Designing a minibinder for a DUF721 domain-containing protein

The target is a DUF721 domain-containing protein from the unclassified Parcubacteria group.

Target sequence: MLISINRVLSLKIKEFKLEKAIEFKKIQKDWDAHIEKSIGDGFKNKSKPVRLKDGFLTVVCLNSVWANEFQFKQTILVDCINKKRANPLVSKIRFIS

Starting binder: SEAAEARELFELFASAFLDAARAIPPRFEREARRNHRGVRRAFDRSNNARPGDAERLLRRYLRALDRLLRRFVGGQHPEMQRAFD

Folding the sequences together gives this model.
């Protein structure tokens, strides 16, 4: 049943060319979990991914102070996002306010 | 559970599809959201349903999306692709 549903969804994802969009939605869904695991609970709910293009993830932060704080954590976050993926998905994160 | 995983995959797909739908006329977006809500309600009503029911609902959902796309964008989904490029 799950395998059958996964096959139907996989075929439609390819037909609609939604592969990149699905991966971005997964990053959005998992974002605060990545934050908690890699840089700590204090950074949760302070930012949100808004776009992924050509390996560049754009993340909107609450303000410029938080954007600066997140910038120091970029490498750790990139590694966390890519950790369980067959191919690196994110090469760089741009933090904006 | 397997049912929870199927529901999660449906929600991820629908979320990505609805984002692309915003790049197309508002009437298309409204129809797509109505279709998504209808299927979510059907999933809720089919809670603990037999294994094949979830697949059948998903296949019906995807066929309805294909019909909607043909109505508004001619069936090849170029507007969907452009929305994510």
């Amino acid at each position: 049943m799950l395998i059958s549903i996964n096959r139907v969804l996989s075929l439609k994802i390819k037909e609609f060319k939604l592969e990149k969009a699905i991966e971005f939605k997964k990053i959005q869904k998992d974002w605060d979990a990545h934050i908690e695991k890699s840089i700590g609970d204090g950074f949760k709910n302070k930012s949100k991914p808004v776009r992924l293009k050509d390996g560049f993830l754009t993340v909107v932060c609450l303000n410029s102070v938080w954007a600066n704080e997140f910038q120091f954590k970029q490498t750790i976050l990139v590694d966390c996002i890519n950790k369980k993926r067959a191919n690196p998905l994110v090469s760089k994160i741009r933090f904006i306010s | 559970s397997e049912a929870a995983e199927a529901r999660e995959l449906f929600e991820l797909f629908a979320s990505a599809f609805l984002d692309a739908a915003r790049a197309i006329p508002p009437r298309f977006e409204r129809e797509a959201r109505r279709n998504h809500r209808g299927v979510r309600r059907a999933f809720d009503r089919s809670n603990n349903a037999r294994p094949g029911d979830a697949e059948r609902l998903l296949r019906r959902y995807l066929r309805a999306l294909d019909r909607l796309l043909r109505r508004f964008v001619g069936g090849q989904h170029p507007e969907m692709q452009r929305a994510f490029d």

Every structure and outcome here is a computer prediction, with no experiment to confirm it.

1. Q: Leu12, in the binder's first helix, rests against the target's Lys25 and Lys26. What is swapping Leu12 to Tyr likely to do to binding? A: Likely diminish it greatly. The variant cannot be placed reliably on the target, perhaps because a rigid ring fits poorly where leucine meets the lysines' carbon chains. The starting binder remains the working design.

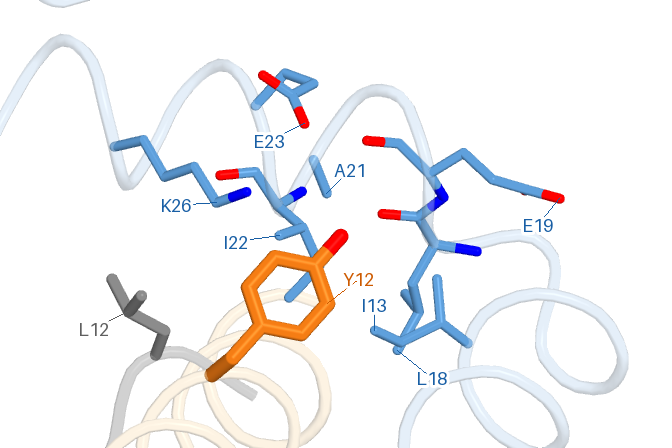
Leu12 to Tyr, overlaid on the earlier pose near target Ile22 and Lys26, with the old side chain gray, the new one orange and target residues blue. The close-ups each come from a single predicted structure, whose polar contacts are dashed; some don't hold up in repeat predictions, and the text doesn't count them.

2. Q: The binder's Glu8 forms a salt bridge with target Lys29, Pro51 has no regular partner, and Leu58 touches target Ile5, Val8 and Leu9. True or false: with Glu8 to Trp, Pro51 to Phe and Leu58 to Ile, predicted binding falls below the working design's. A: True, and by a wide margin. No dependable pose emerges, and the swaps are dropped. A lost charge pair, added bulk or altered branching could each contribute.

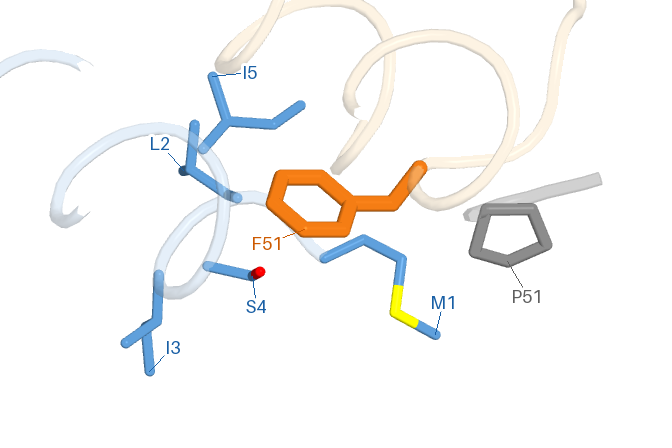
Pro51 to Phe, overlaid on the earlier pose beside target Met1 through Ile5.

3. Q: The binder's Leu9 meets target Asn6 and Leu9, Glu55 meets target Val8, and Gln81 has no lasting contact. Are Leu9 to Phe, Glu55 to Ala and Gln81 to Arg likely to make the binder stickier? A: No, likely far less sticky, so none is kept. The binding position becomes uncertain. Phenylalanine may crowd a spot suited to leucine, though its effect is not isolated.

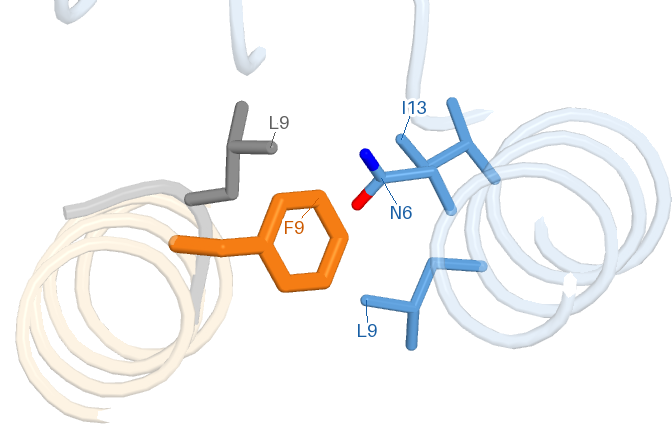
Leu9 to Phe, with target Asn6, Leu9 and Ile13.

4. Q: The binder's Glu2 has no regular partner, Phe13 lies among target Leu9, Lys12, Ile13, Phe16 and Leu18, and Leu69 touches target Phe16. How should a variant with Glu2 to Val, Phe13 to Leu and Leu69 to Val rank in predicted binding? A: About level with the working design, which stays. The binder shifts: Val2 grazes target Asn6, Leu13 meets Ile22, and Val69 still reaches Phe16. This greasy surface seems able to accommodate smaller hydrophobic side chains.

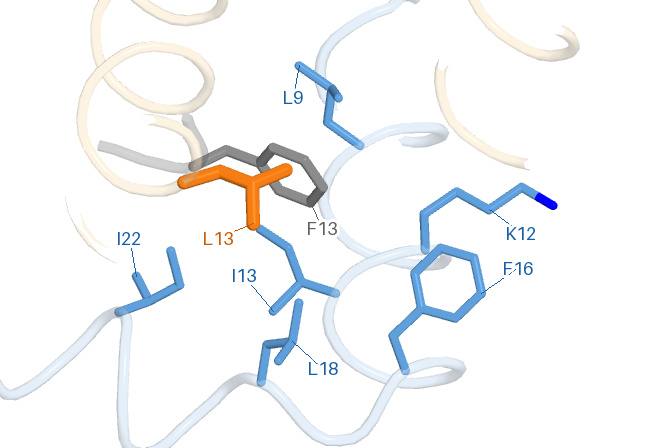
Phe13 to Leu, with target Leu9, Ile13, Phe16, Leu18 and Ile22.

5. Q: The binder's Glu2 and Glu5 make no consistent contact, and Ala54 only brushes target Ile5. What are Glu2 to Leu, Glu5 to Gly and Ala54 to Met likely to do to binding? A: Likely enhance it, and this becomes the working design. The new Leu2 meets the target's own Leu2, while Gly5 and Met54 just skim target Asn6 and Ile5, respectively. Extra hydrophobic contact at the edge of the site may help.

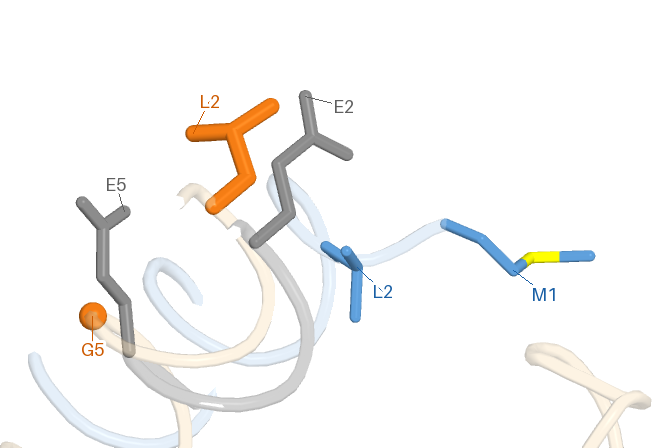
Glu2 to Leu and Glu5 to Gly, with target Met1 and Leu2.

6. Q: The binder's Ser15 hydrogen-bonds to target Lys25, Asp19 forms a salt bridge with that lysine, and Asp66 pairs with target Lys12 near Glu15. True or false: Ser15 to Arg, Asp19 to Glu and Asp66 to Glu together weaken predicted binding. A: True, severely. The model finds no convincing pose, and the swaps are discarded. Arginine may repel target Lys25, and the longer acids may misalign their salt bridges.

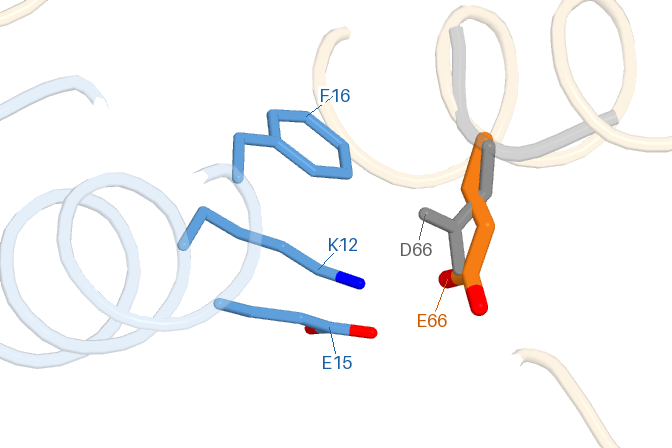
Asp66 to Glu, overlaid on the earlier pose with target Lys12, Glu15 and Phe16.

7. Q: The binder's Asp66, in the third helix, sits between the attraction of target Lys12 and the like charge of Glu15. Is Asp66 to Asn alone likely to make the binder stickier? A: No, likely less sticky, with an uncertain pose, so Asp66 stays. Asparagine is similar in size but neutral, which suggests that the salt bridge is worth more than relief from the repulsion.

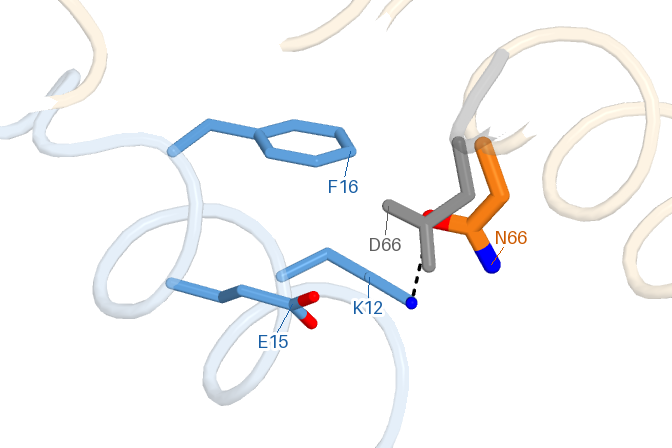
Asp66 to Asn, with target Lys12, Glu15 and Phe16.

8. Q: The binder's Ala16 nestles against target Ala21 and Ile22. How should Ala16 to Val rank in predicted binding? A: Below the working design, which keeps alanine. Valine additionally reaches target Leu18 and Lys25, but the neighboring binder residue Phe17 loses touch with target Phe16 and Leu18. The branched side chain probably props the helices apart, so more contact at one position can cost contact at the next.

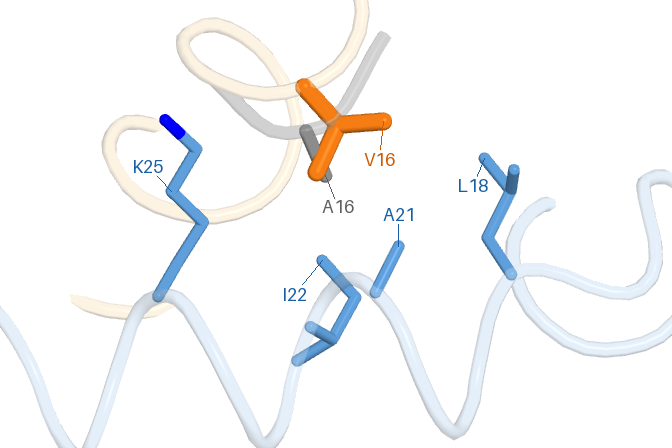
Ala16 to Val, with target Leu18, Ala21, Ile22 and Lys25.

9. Q: The binder's Gly5 lightly brushes target Asn6. What is Gly5 to Glu, restoring the original residue, likely to do to binding? A: Likely enhance it, and the swap is carried forward. Glu5 touches Asn6 just as faintly, so contacts do not explain the gain; glutamate may steady the helix better than flexible glycine. The benefit in step 5 therefore seems to come from the binder's Leu2, Met54 or both.

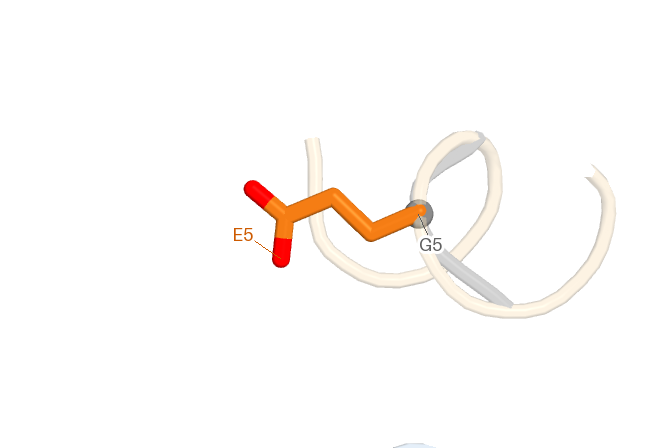
Gly5 to Glu, with no target residue close enough to be drawn.

10. Q: The binder's Ser46 has no regular partner, Leu62 leans on target Lys12, and Phe84 touches target Ala21. True or false: with Ser46 to Ala, Leu62 to Glu and Phe84 to Leu, the binder is predicted to bind less well. A: False; predicted binding is much better, and all three join the working design. Glu62 touches target Val8 and adds a salt bridge to Lys12, Leu84 meets Leu18, and Ala46 grazes Ile5. The pose shifts, bringing the binder's Phe10 against target Leu9 and Phe43 against Ile5, while its Leu2 loses its contact. A second acid beside Lys12 is a plausible cause, but no swap can take sole credit.

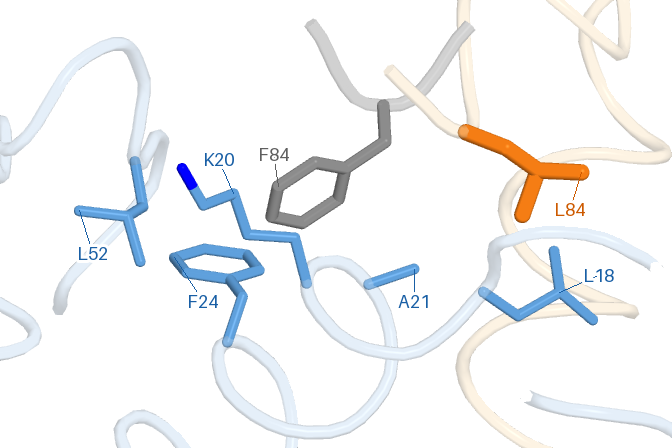
Phe84 to Leu, with target Leu18, Lys20, Ala21, Phe24 and Leu52.

11. Q: The binder's Glu8 pairs with target Lys29. Is Glu8 to Asn likely to make the binder stickier? A: No, likely about unchanged, and Glu8 stays. Asn8 hydrogen-bonds to the same lysine, so a neutral polar partner appears sufficient here.

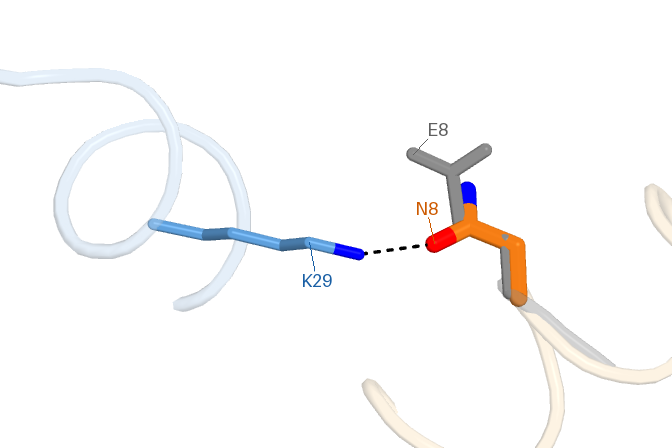
Glu8 to Asn, with target Lys29.

12. Q: The binder's Ala6 skims target Ile5 and Asn6, Ser15 touches Lys25, and Val73 lies against Phe16. How should a variant with Ala6 to Thr, Ser15 to Tyr and Val73 to Gln rank in predicted binding? A: Below the working design, so it is set aside. Thr6 and Tyr15 contact target Asn6 and Lys25, respectively, but Gln73 only grazes Phe16 and Leu18, and the binder's Ala16 loses target Ala21. Poorer hydrophobic cover for Phe16 or crowding near Lys25 may be responsible.

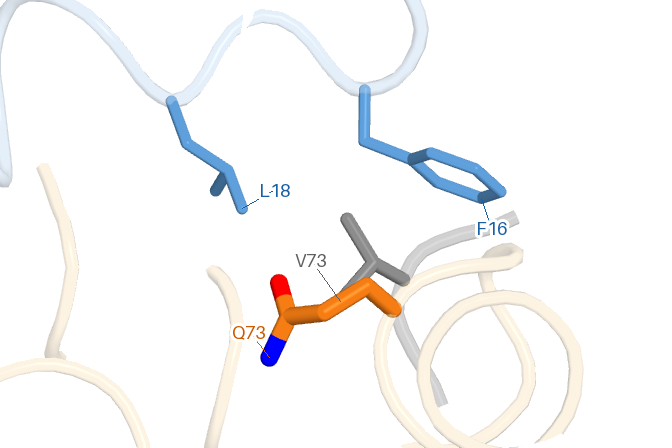
Val73 to Gln, with target Phe16 and Leu18.

13. Q: Gln76, in a binder loop, has no lasting contact with the target. What is Gln76 to Gly likely to do to binding? A: Likely nothing, and the working design stands. Glycine makes no regular contact either, and a loop probably tolerates its flexibility better than a helix does.

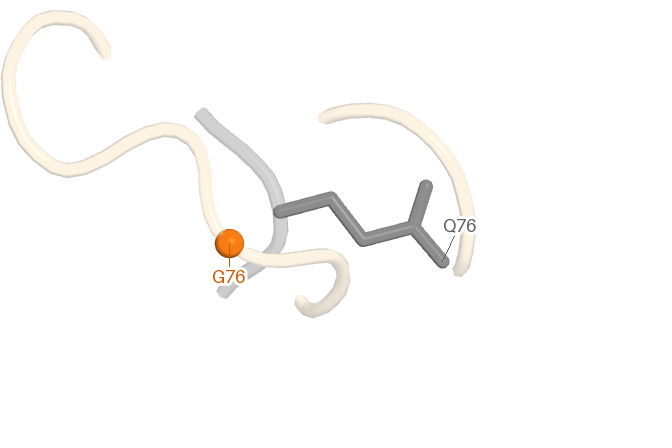
Gln76 to Gly, with no target residue near enough to show.

14. Q: The binder's Glu8 pairs with target Lys29, Leu9 touches target Leu9 and Ile13, and Leu65 touches target Leu9 and Lys12. True or false: Glu8 to Gly, Leu9 to Val and Leu65 to Asp lower predicted binding. A: True, drastically. No reliable pose remains, and the swaps are dropped. Glycine may loosen the helix, valine may fall short of its partners, and aspartate puts a charge against a hydrophobic patch; their shares cannot be separated.

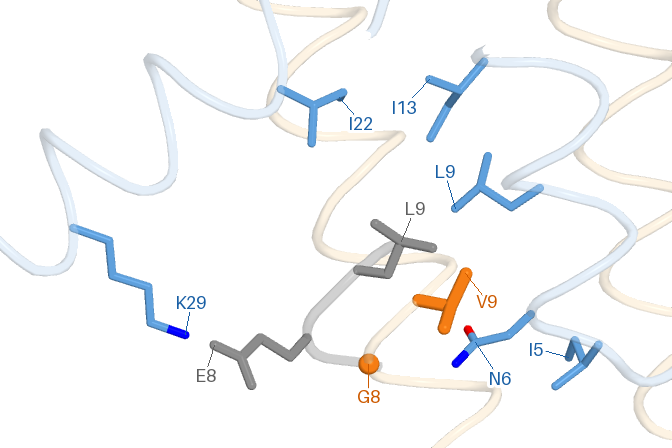
Leu9 to Val and Glu8 to Gly, overlaid on the earlier pose with target Asn6, Leu9, Ile13 and Lys29.

15. Q: Phe43 and Asn47, in the binder's second helix, touch target Ile5, while Glu62 meets target Val8 and pairs with Lys12. Are Phe43 to Leu, Asn47 to Asp and Glu62 to Asp likely to make the binder stickier? A: No, likely much the same, so none is adopted. Leu43 still covers Ile5, Asp47 brushes it, and Asp62 keeps the salt bridge. Charge seems to matter more than length at binder position 62.

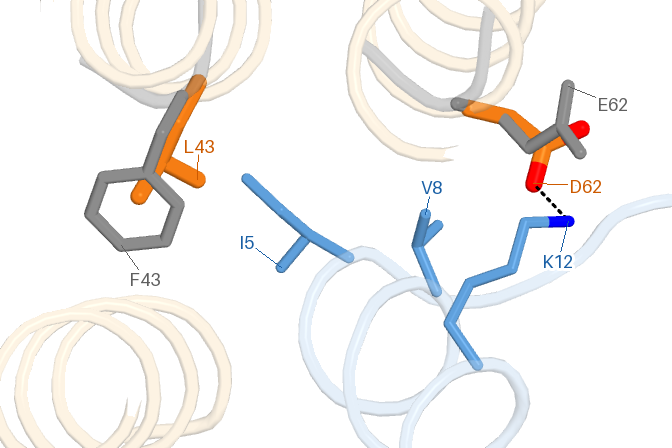
Glu62 to Asp and Phe43 to Leu, with target Ile5, Val8 and Lys12.

16. Q: The binder's Phe13 touches target Leu9, Leu18 and Ile22, Tyr61 covers Ile5 and Val8, and Asp85 skims Leu52. How should a variant with Phe13 to Leu, Tyr61 to Met and Asp85 to Val rank in predicted binding? A: Roughly level with the working design, which is retained. Leu13 meets target Ile13 and Ile22, Met61 keeps both of tyrosine's partners, and Val85 grazes Lys17 and Lys53. As in step 4, hydrophobic contact seems possible without an aromatic ring.

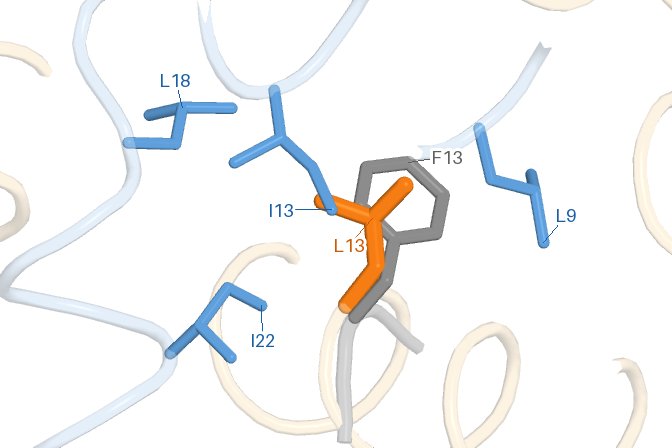
Phe13 to Leu, with target Leu9, Ile13, Leu18 and Ile22.

17. Q: The binder's Glu5 brushes target Asn6, Leu12 rests on Ile22, Lys25 and Lys26, and Asn47 touches Ile5. What are Glu5 to Leu, Leu12 to Lys and Asn47 to Phe likely to do to binding? A: Likely diminish it sharply. The pose becomes unreliable, and the swaps are discarded. A positive charge facing the target's lysines is a reasonable suspect, although the other swaps may contribute.

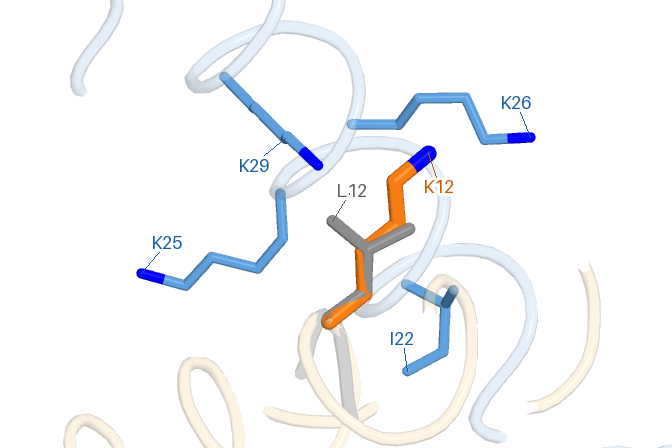
Leu12 to Lys, overlaid on the earlier pose with target Ile22, Lys25, Lys26 and Lys29.

The best design overall comes from step 10 and is predicted to bind far better than the starting binder. It carries Glu2 to Leu, Ser46 to Ala, Ala54 to Met, Leu62 to Glu and Phe84 to Leu.

Final binder: SLAAEARELFELFASAFLDAARAIPPRFEREARRNHRGVRRAFDRANNARPGDMERLLRRYERALDRLLRRFVGGQHPEMQRALD

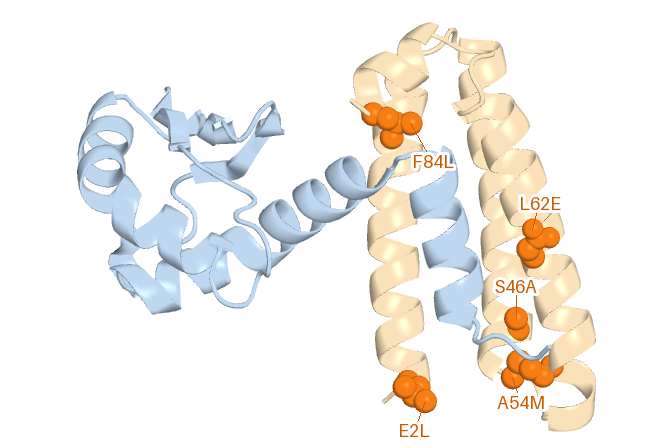
The whole final complex, with the target pale blue, the binder pale orange and side chains that differ from the start as orange spheres.

The predictions favor a binder that covers the target's hydrophobic helical surface, formed by Ile5, Val8, Leu9, Ile13, Phe16, Leu18, Ala21 and Ile22, and offers acids to the lysines around it. On the binder, that means leucine at 12, a small alanine at 16, and probably leucine at 9 and 65 and a hydrophobic residue at 73. Positions 13, 43, 61 and 69 appear to accept other hydrophobic side chains.

For the target's Lys12, the predictions favor Asp66 together with either acid at binder position 62. Target Lys25 pairs with the binder's Asp19, while Lys29 accepts glutamate or asparagine at position 8. The swaps to avoid are a bulky ring at 12, valine at 16, glycine at 5 and removing the charge at 66. On the weaker evidence of combined swaps, the predictions also discourage positive charges facing the target's lysines and an acid against its Leu9.